# Antibody variants against an actinomycete phosphopantetheine-binding protein

A helical leucine stood out on this phosphopantetheine-binding protein from Actinomycetes: both chains of the starting antibody Fv gathered around it. All structures and outcomes described here were computed from predicted models of the interface, and none was measured.

Target: MDISPPPTEHELRAVIAPALGIEPALIEPDANLVLLGLSSLEIMRLVSRWRKARVPVQFDELVAAPTLNGWLAHFASLAPAVPGDAGAV

Starting design: VH: EVQLVQSGAEVKKPGASVKVSCKASGYSDRLHIDHWVRQAPGQGLEWIGGIDTKAGKTFYRRKFQGRVTMTADTSTSTVYMELSSLRSEDTAVYYCARFVLLWPEQPVYWGQGTLVTVSS VL: DVQVTQSPSSLSASVGDRVTITCRSSQSDLDIIAYKFLSWYLHKPGKAPQLLIYEVSKRASGVPDRFSGSGSGTDFTLTISSLQPEDFATYYCQQFYKLRQTFGQGTKVEIK

Computed backbone of the complex, before any changes:
Amino acid sequence: MDISPPPTEHELRAVIAPALGIEPALIEPDANLVLLGLSSLEIMRLVSRWRKARVPVQFDELVAAPTLNGWLAHFASLAPAVPGDAGAV
Amino acid sequence: EVQLVQSGAEVKKPGASVKVSCKASGYSDRLHIDHWVRQAPGQGLEWIGGIDTKAGKTFYRRKFQGRVTMTADTSTSTVYMELSSLRSEDTAVYYCARFVLLWPEQPVYWGQGTLVTVSS
Amino acid sequence: DVQVTQSPSSLSASVGDRVTITCRSSQSDLDIIAYKFLSWYLHKPGKAPQLLIYEVSKRASGVPDRFSGSGSGTDFTLTISSLQPEDFATYYCQQFYKLRQTFGQGTKVEIK
């Protein structure tokens, strides 16, 4: 079974921005996303999507450091075992 | 140190409008969330609304929808709150505040307040 | 919209007393993770509001240790462990949600 790579910063901005109602590029990397208006339901929906794609994201980690930088750090810590070019091997 | 300086006291008649300014000393991209809070005599603090000058979005308390307008001049780090159709109940001290919505800290800076008196 | 109810409306206390002020946010209007963005302010006439506590229990810079906050869900408490003469003021809880603010009606603390 293939495991999708974690989202890039660009992809994170794209999925978060609609929930905040602002342009993706305008999200400050260390801004508190929950204070900006990202709801627990929106975070749970994202977690469900990523888990279905076999990215073992943890809801508790995302709310513990609720910033783009904090989320990117959590995704980096998941250290996928699958090579990034699995489809071309 | 960030300081917010508001425009001076205003005396207005019922039905007029007032426009209060709030200028930040020292520029920062992180000072783009401005809120306005007022206190009428003998009353508590009341949130009016705010503006995200980076996103270009305003958000007003329902009570003030249609009477309040917030605008910004980002070149001077100044935000304006205009309240129209004034009544005696709008007599209050008006405060601006700027929030830096960071994690884990949440700095906030307040202006000195602007007294607006509405009298016939 | 979020409703915030504060209790009591006023109280009188002596220097050295322990003072407790409570605040309740409406549950139907809040996200379960957004409840923690509750703050306490001190306000004196003629001065700007002063942030005391943010995120339920974190003291703002320069705020004395006698001020503490606690709570969970929709119920929150500000405690002043040993009231000082400079603590006579009106105290407000404030819920922050989706860039909007709601203040409690305030608690006036009068020092005898």

That leucine was target L35, with numbering sequential along each chain. Each step was compared with the best design so far, called the reference.

## 1. VL position 31

The replacement was D to K at VL position 31, where aspartate lay against target S39 and S40 and hydrogen-bonded to the S40 side chain and backbone. It was predicted to impair binding and was dropped. Lysine made no lasting contact, probably because its long, positive side chain could not accept those bonds.

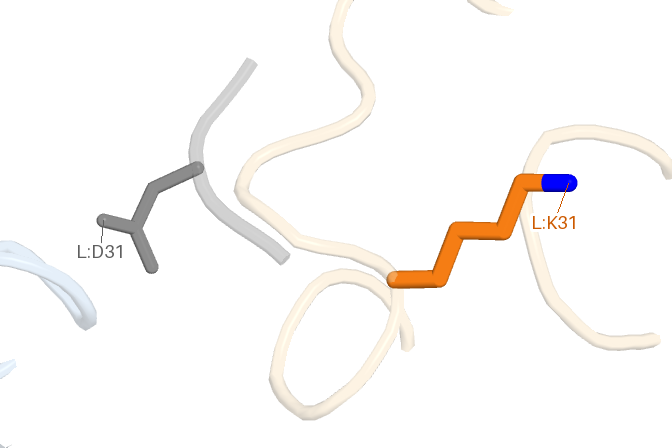
D to K at VL position 31, with the old side chain (gray) overlaid on the new (orange) and no target residue (blue elsewhere) near enough to draw. In every panel, a dashed line is a polar contact in that particular model; the text counts only contacts that most of the models share.

## 2. VL position 31

The same serine-binding aspartate was changed again, D to N. This was computed to be unfavorable, so aspartate stayed. Asparagine kept a hydrogen bond to target S40 but lost the backbone bond and packing, although VL I32 gained contact with target F59. The negative charge may matter, since S40 begins a helix, where carboxylates often sit well.

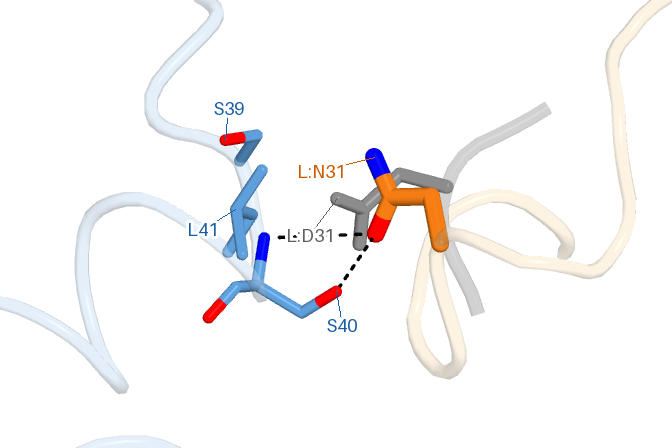
D to N at VL position 31, with target S39, S40 and L41.

## 3. VL position 31

Next came D to Q at this position facing target S39 and S40. The replacement was predicted to be harmful, and the reference stood. Glutamine held no stable contact, while VL I32 again reached target F59. The site apparently preferred a short, acidic side chain.

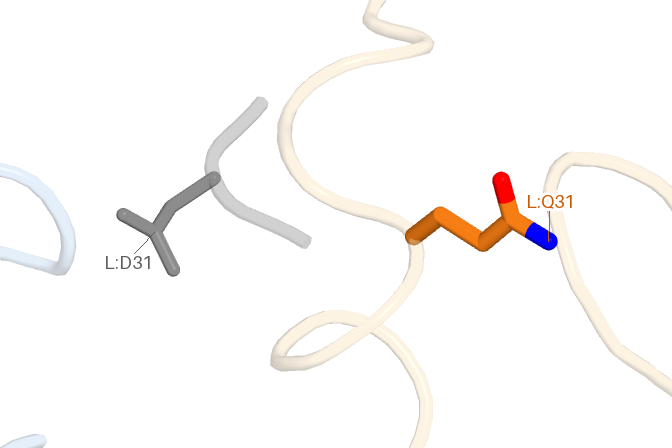
D to Q at VL position 31, overlaid, with no target residue near enough to draw.

## 4. VH position 32

H to R at VH position 32 replaced a histidine with no persistent target contact. Predicted to be harmless, it brought no gain and was not kept. Arginine found no steady partner either, which may explain the indifference.

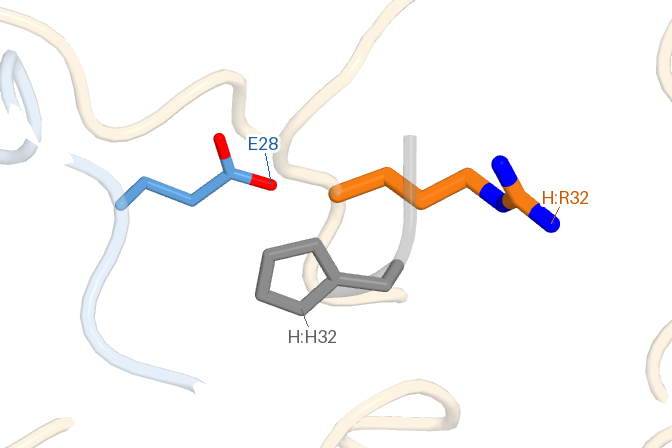
H to R at VH position 32, with target E28.

## 5. VH position 55

A to S at VH position 55 altered a residue resting on target I22. The change was predicted to be tolerated, and alanine remained. Serine lost that contact, suggesting it contributed little.

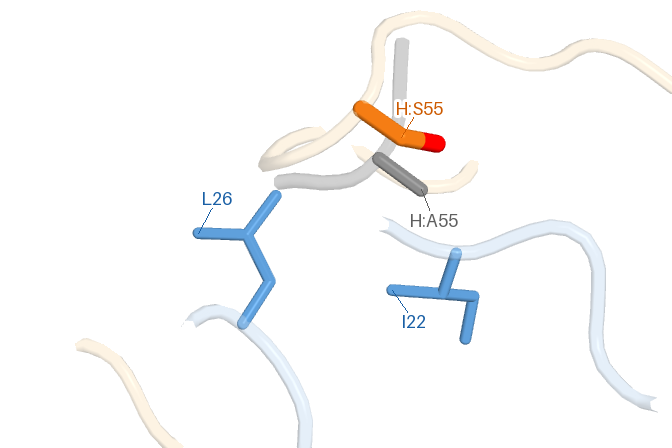
A to S at VH position 55, with target I22 and L26.

## 6. VL position 37

F to Y at VL position 37 added a hydroxyl to a ring touching target N32, V34 and L35. This was predicted to improve binding and became the reference. Tyrosine preserved the packing and hydrogen-bonded to N32. It may have fitted this partly polar patch better than phenylalanine, whether or not the bond itself was responsible.

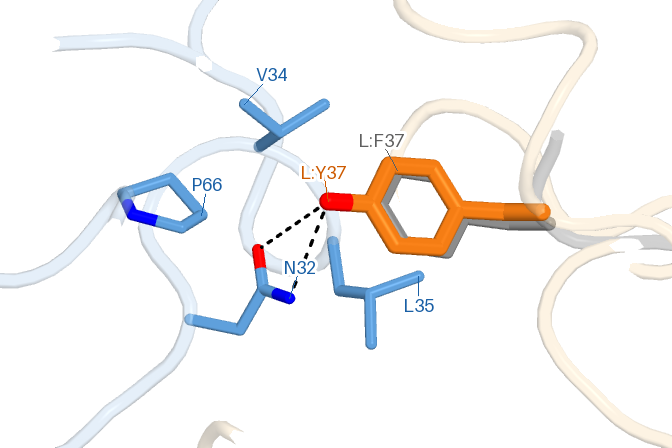
F to Y at VL position 37, with target N32, V34, L35 and P66.

## 7. VL position 96

F to M at VL position 96 removed a ring that leaned on target L35. Predicted binding hardly moved, and phenylalanine stayed. Methionine covered the same leucine, so aromaticity seemed unnecessary.

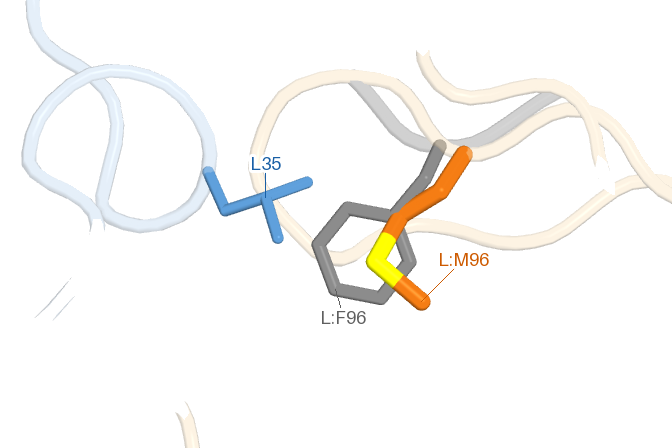
F to M at VL position 96, with target L35.

## 8. VH position 102

L to V at VH position 102 shortened a side chain lying against target D30. The replacement was computed to be favorable and was carried forward. Valine only grazed target D30, A31 and N32, but VH R30 gained a salt bridge to target D30, and VH L101 and W103 gained packing against target L36 and N32, respectively. VL D31 and K98 lost packing against target S40 and G37. The smaller residue perhaps let its neighbors settle closer.

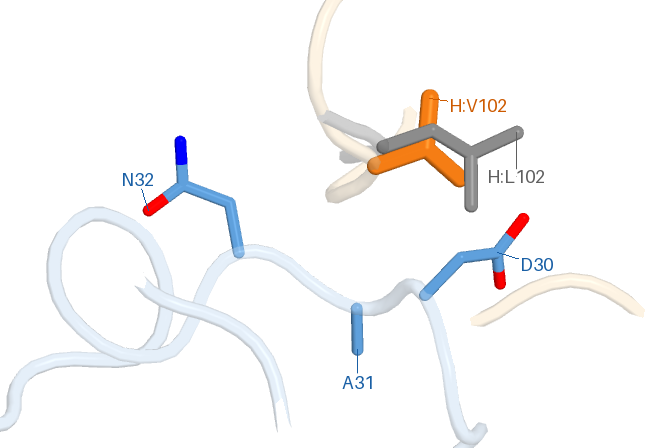
L to V at VH position 102, with target D30, A31 and N32.

## 9. VL position 96

F to Q at VL position 96 put a polar residue where the ring met target L35. It was predicted to be tolerated, leaving the reference unchanged. Glutamine still touched L35, so reach may have mattered more than chemistry. VL D31 regained packing against target S40, while VH W103 lost it against target N32.

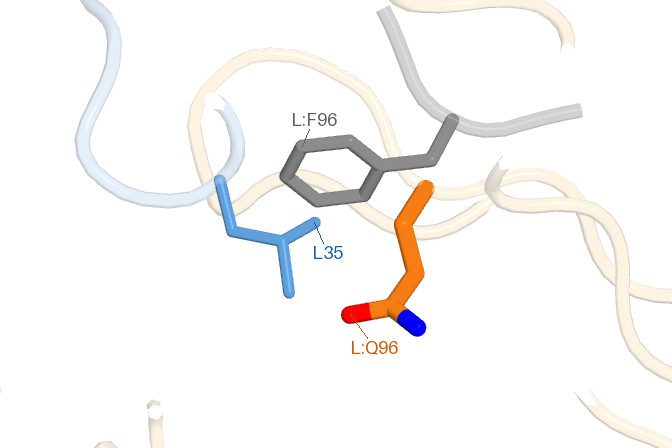
F to Q at VL position 96, with target L35.

## 10. VH position 101

L to N at VH position 101 replaced a leucine that touched target L35 and L36 and shared a backbone hydrogen bond with target N32. The computed effect was neutral, and leucine was retained. Asparagine contacted target A31, N32 and L35 and bonded to the N32 backbone, plausibly an even trade.

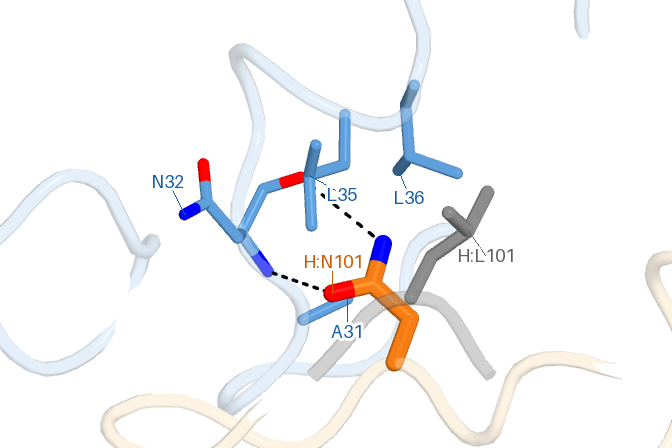
L to N at VH position 101, with target A31, N32, L35 and L36.

## 11. VH position 99

F to L at VH position 99 exchanged a ring that had no consistent target contact. Predicted to be advantageous, it entered the reference. The new leucine packed against target L35, probably because its branched shape fitted where the flat ring had not.

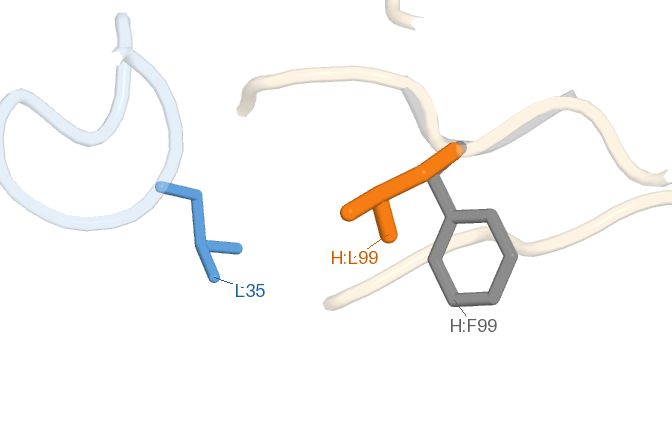
F to L at VH position 99, with target L35.

## 12. VL position 99

On the other chain, L to P at VL position 99 removed a leucine then touching target G37. The replacement was predicted to be harmless but was not adopted. Proline made no sustained contact, implying that this interaction was dispensable.

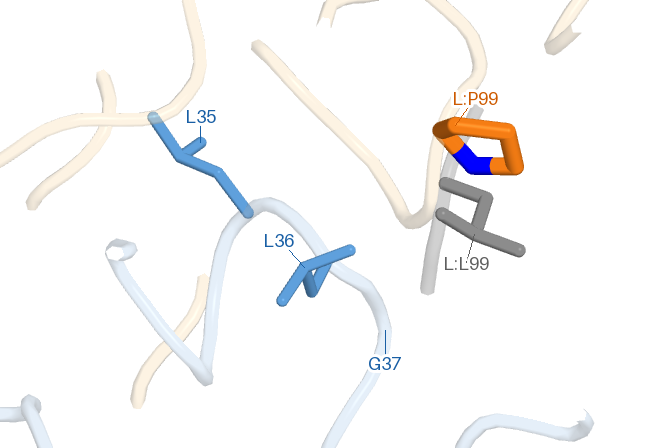
L to P at VL position 99, with target L35, L36 and G37.

## 13. VL position 37

Y to L at VL position 37 replaced the tyrosine that bonded to target N32 and covered V34 and L35. Binding was predicted to stay about level, and tyrosine remained. Leucine kept the packing without the bond, which therefore seemed inessential. VH K54 gained contact with target L26, and VL L99 lost target G37. These contacts did not clearly explain why leucine matched tyrosine when phenylalanine had not.

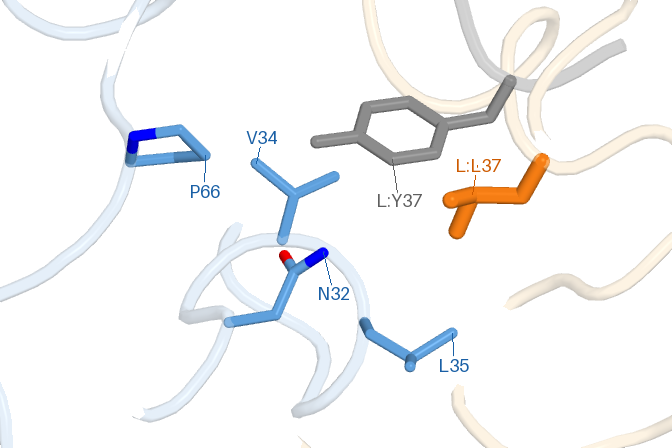
Y to L at VL position 37, with target N32, V34, L35 and P66.

## 14. VH position 52

D to I at VH position 52 changed an aspartate that just brushed target L36. This was predicted to be helpful and became the reference. Isoleucine touched target I22 and L36 only lightly. VH K54 gained a salt bridge to target E28 and VH A55 gained contact with target I22, while VH R30 lost packing against E28. Removing a negative charge from beside hydrophobic residues may have eased the approach.

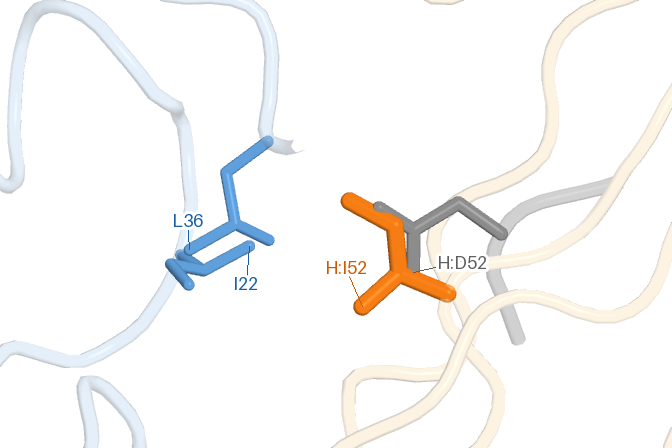
D to I at VH position 52, with target I22 and L36.

## 15. VH position 30

R to N at VH position 30 removed an arginine salt-bridged to target E28 and D30. The change was predicted to be tolerated, and the reference stood. Asparagine merely skimmed E28, while VL I32 gained contact with target F59. The bridges may have offered little advantage over interactions with water.

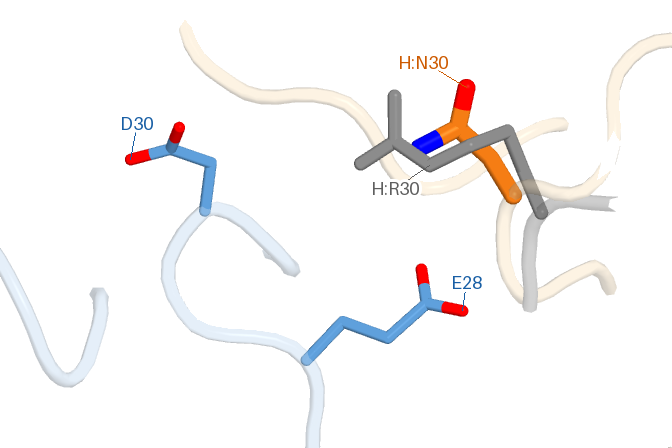
R to N at VH position 30, with target E28 and D30.

## The resulting design and the target's preferences

The best design came from step 14 and combined VL Y37 with VH I52, L99 and V102. It was predicted to bind far better than the start, with a confidently modelled interface.

Final design: VH: EVQLVQSGAEVKKPGASVKVSCKASGYSDRLHIDHWVRQAPGQGLEWIGGIITKAGKTFYRRKFQGRVTMTADTSTSTVYMELSSLRSEDTAVYYCARLVLVWPEQPVYWGQGTLVTVSS VL: DVQVTQSPSSLSASVGDRVTITCRSSQSDLDIIAYKYLSWYLHKPGKAPQLLIYEVSKRASGVPDRFSGSGSGTDFTLTISSLQPEDFATYYCQQFYKLRQTFGQGTKVEIK

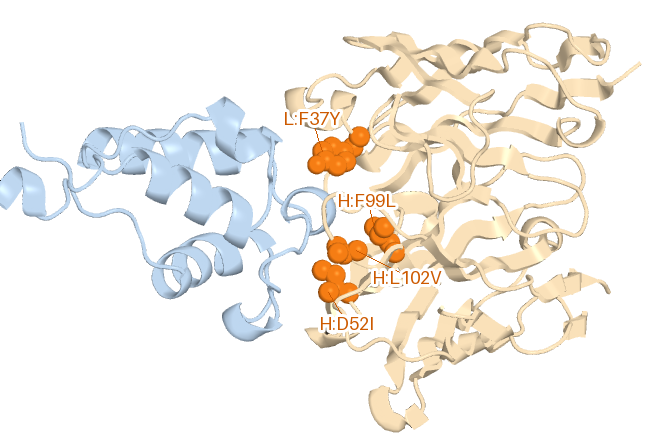
The final complex, with the target pale blue, the binder pale orange and side chains differing from the start as orange spheres.

The predictions favored hydrophobic cover around target V34, L35 and L36, with leucine at VH 99, tyrosine or leucine at VL 37, and isoleucine rather than aspartate at VH 52. They also favored aspartate at VL 31 against target S39 and S40, and a compact valine at VH 102. Beside it, VH W103 bonded to the target D30 backbone and lay across target A65 to T67, although its importance went untested.

VL 96 and VH 101 accepted polar residues that still reached L35, and the salt bridges from VH 30 appeared optional. The models argued against lysine or neutral amides at VL 31, phenylalanine at VL 37 or VH 99, leucine at VH 102, and an acid at VH 52 beside the hydrophobic patch.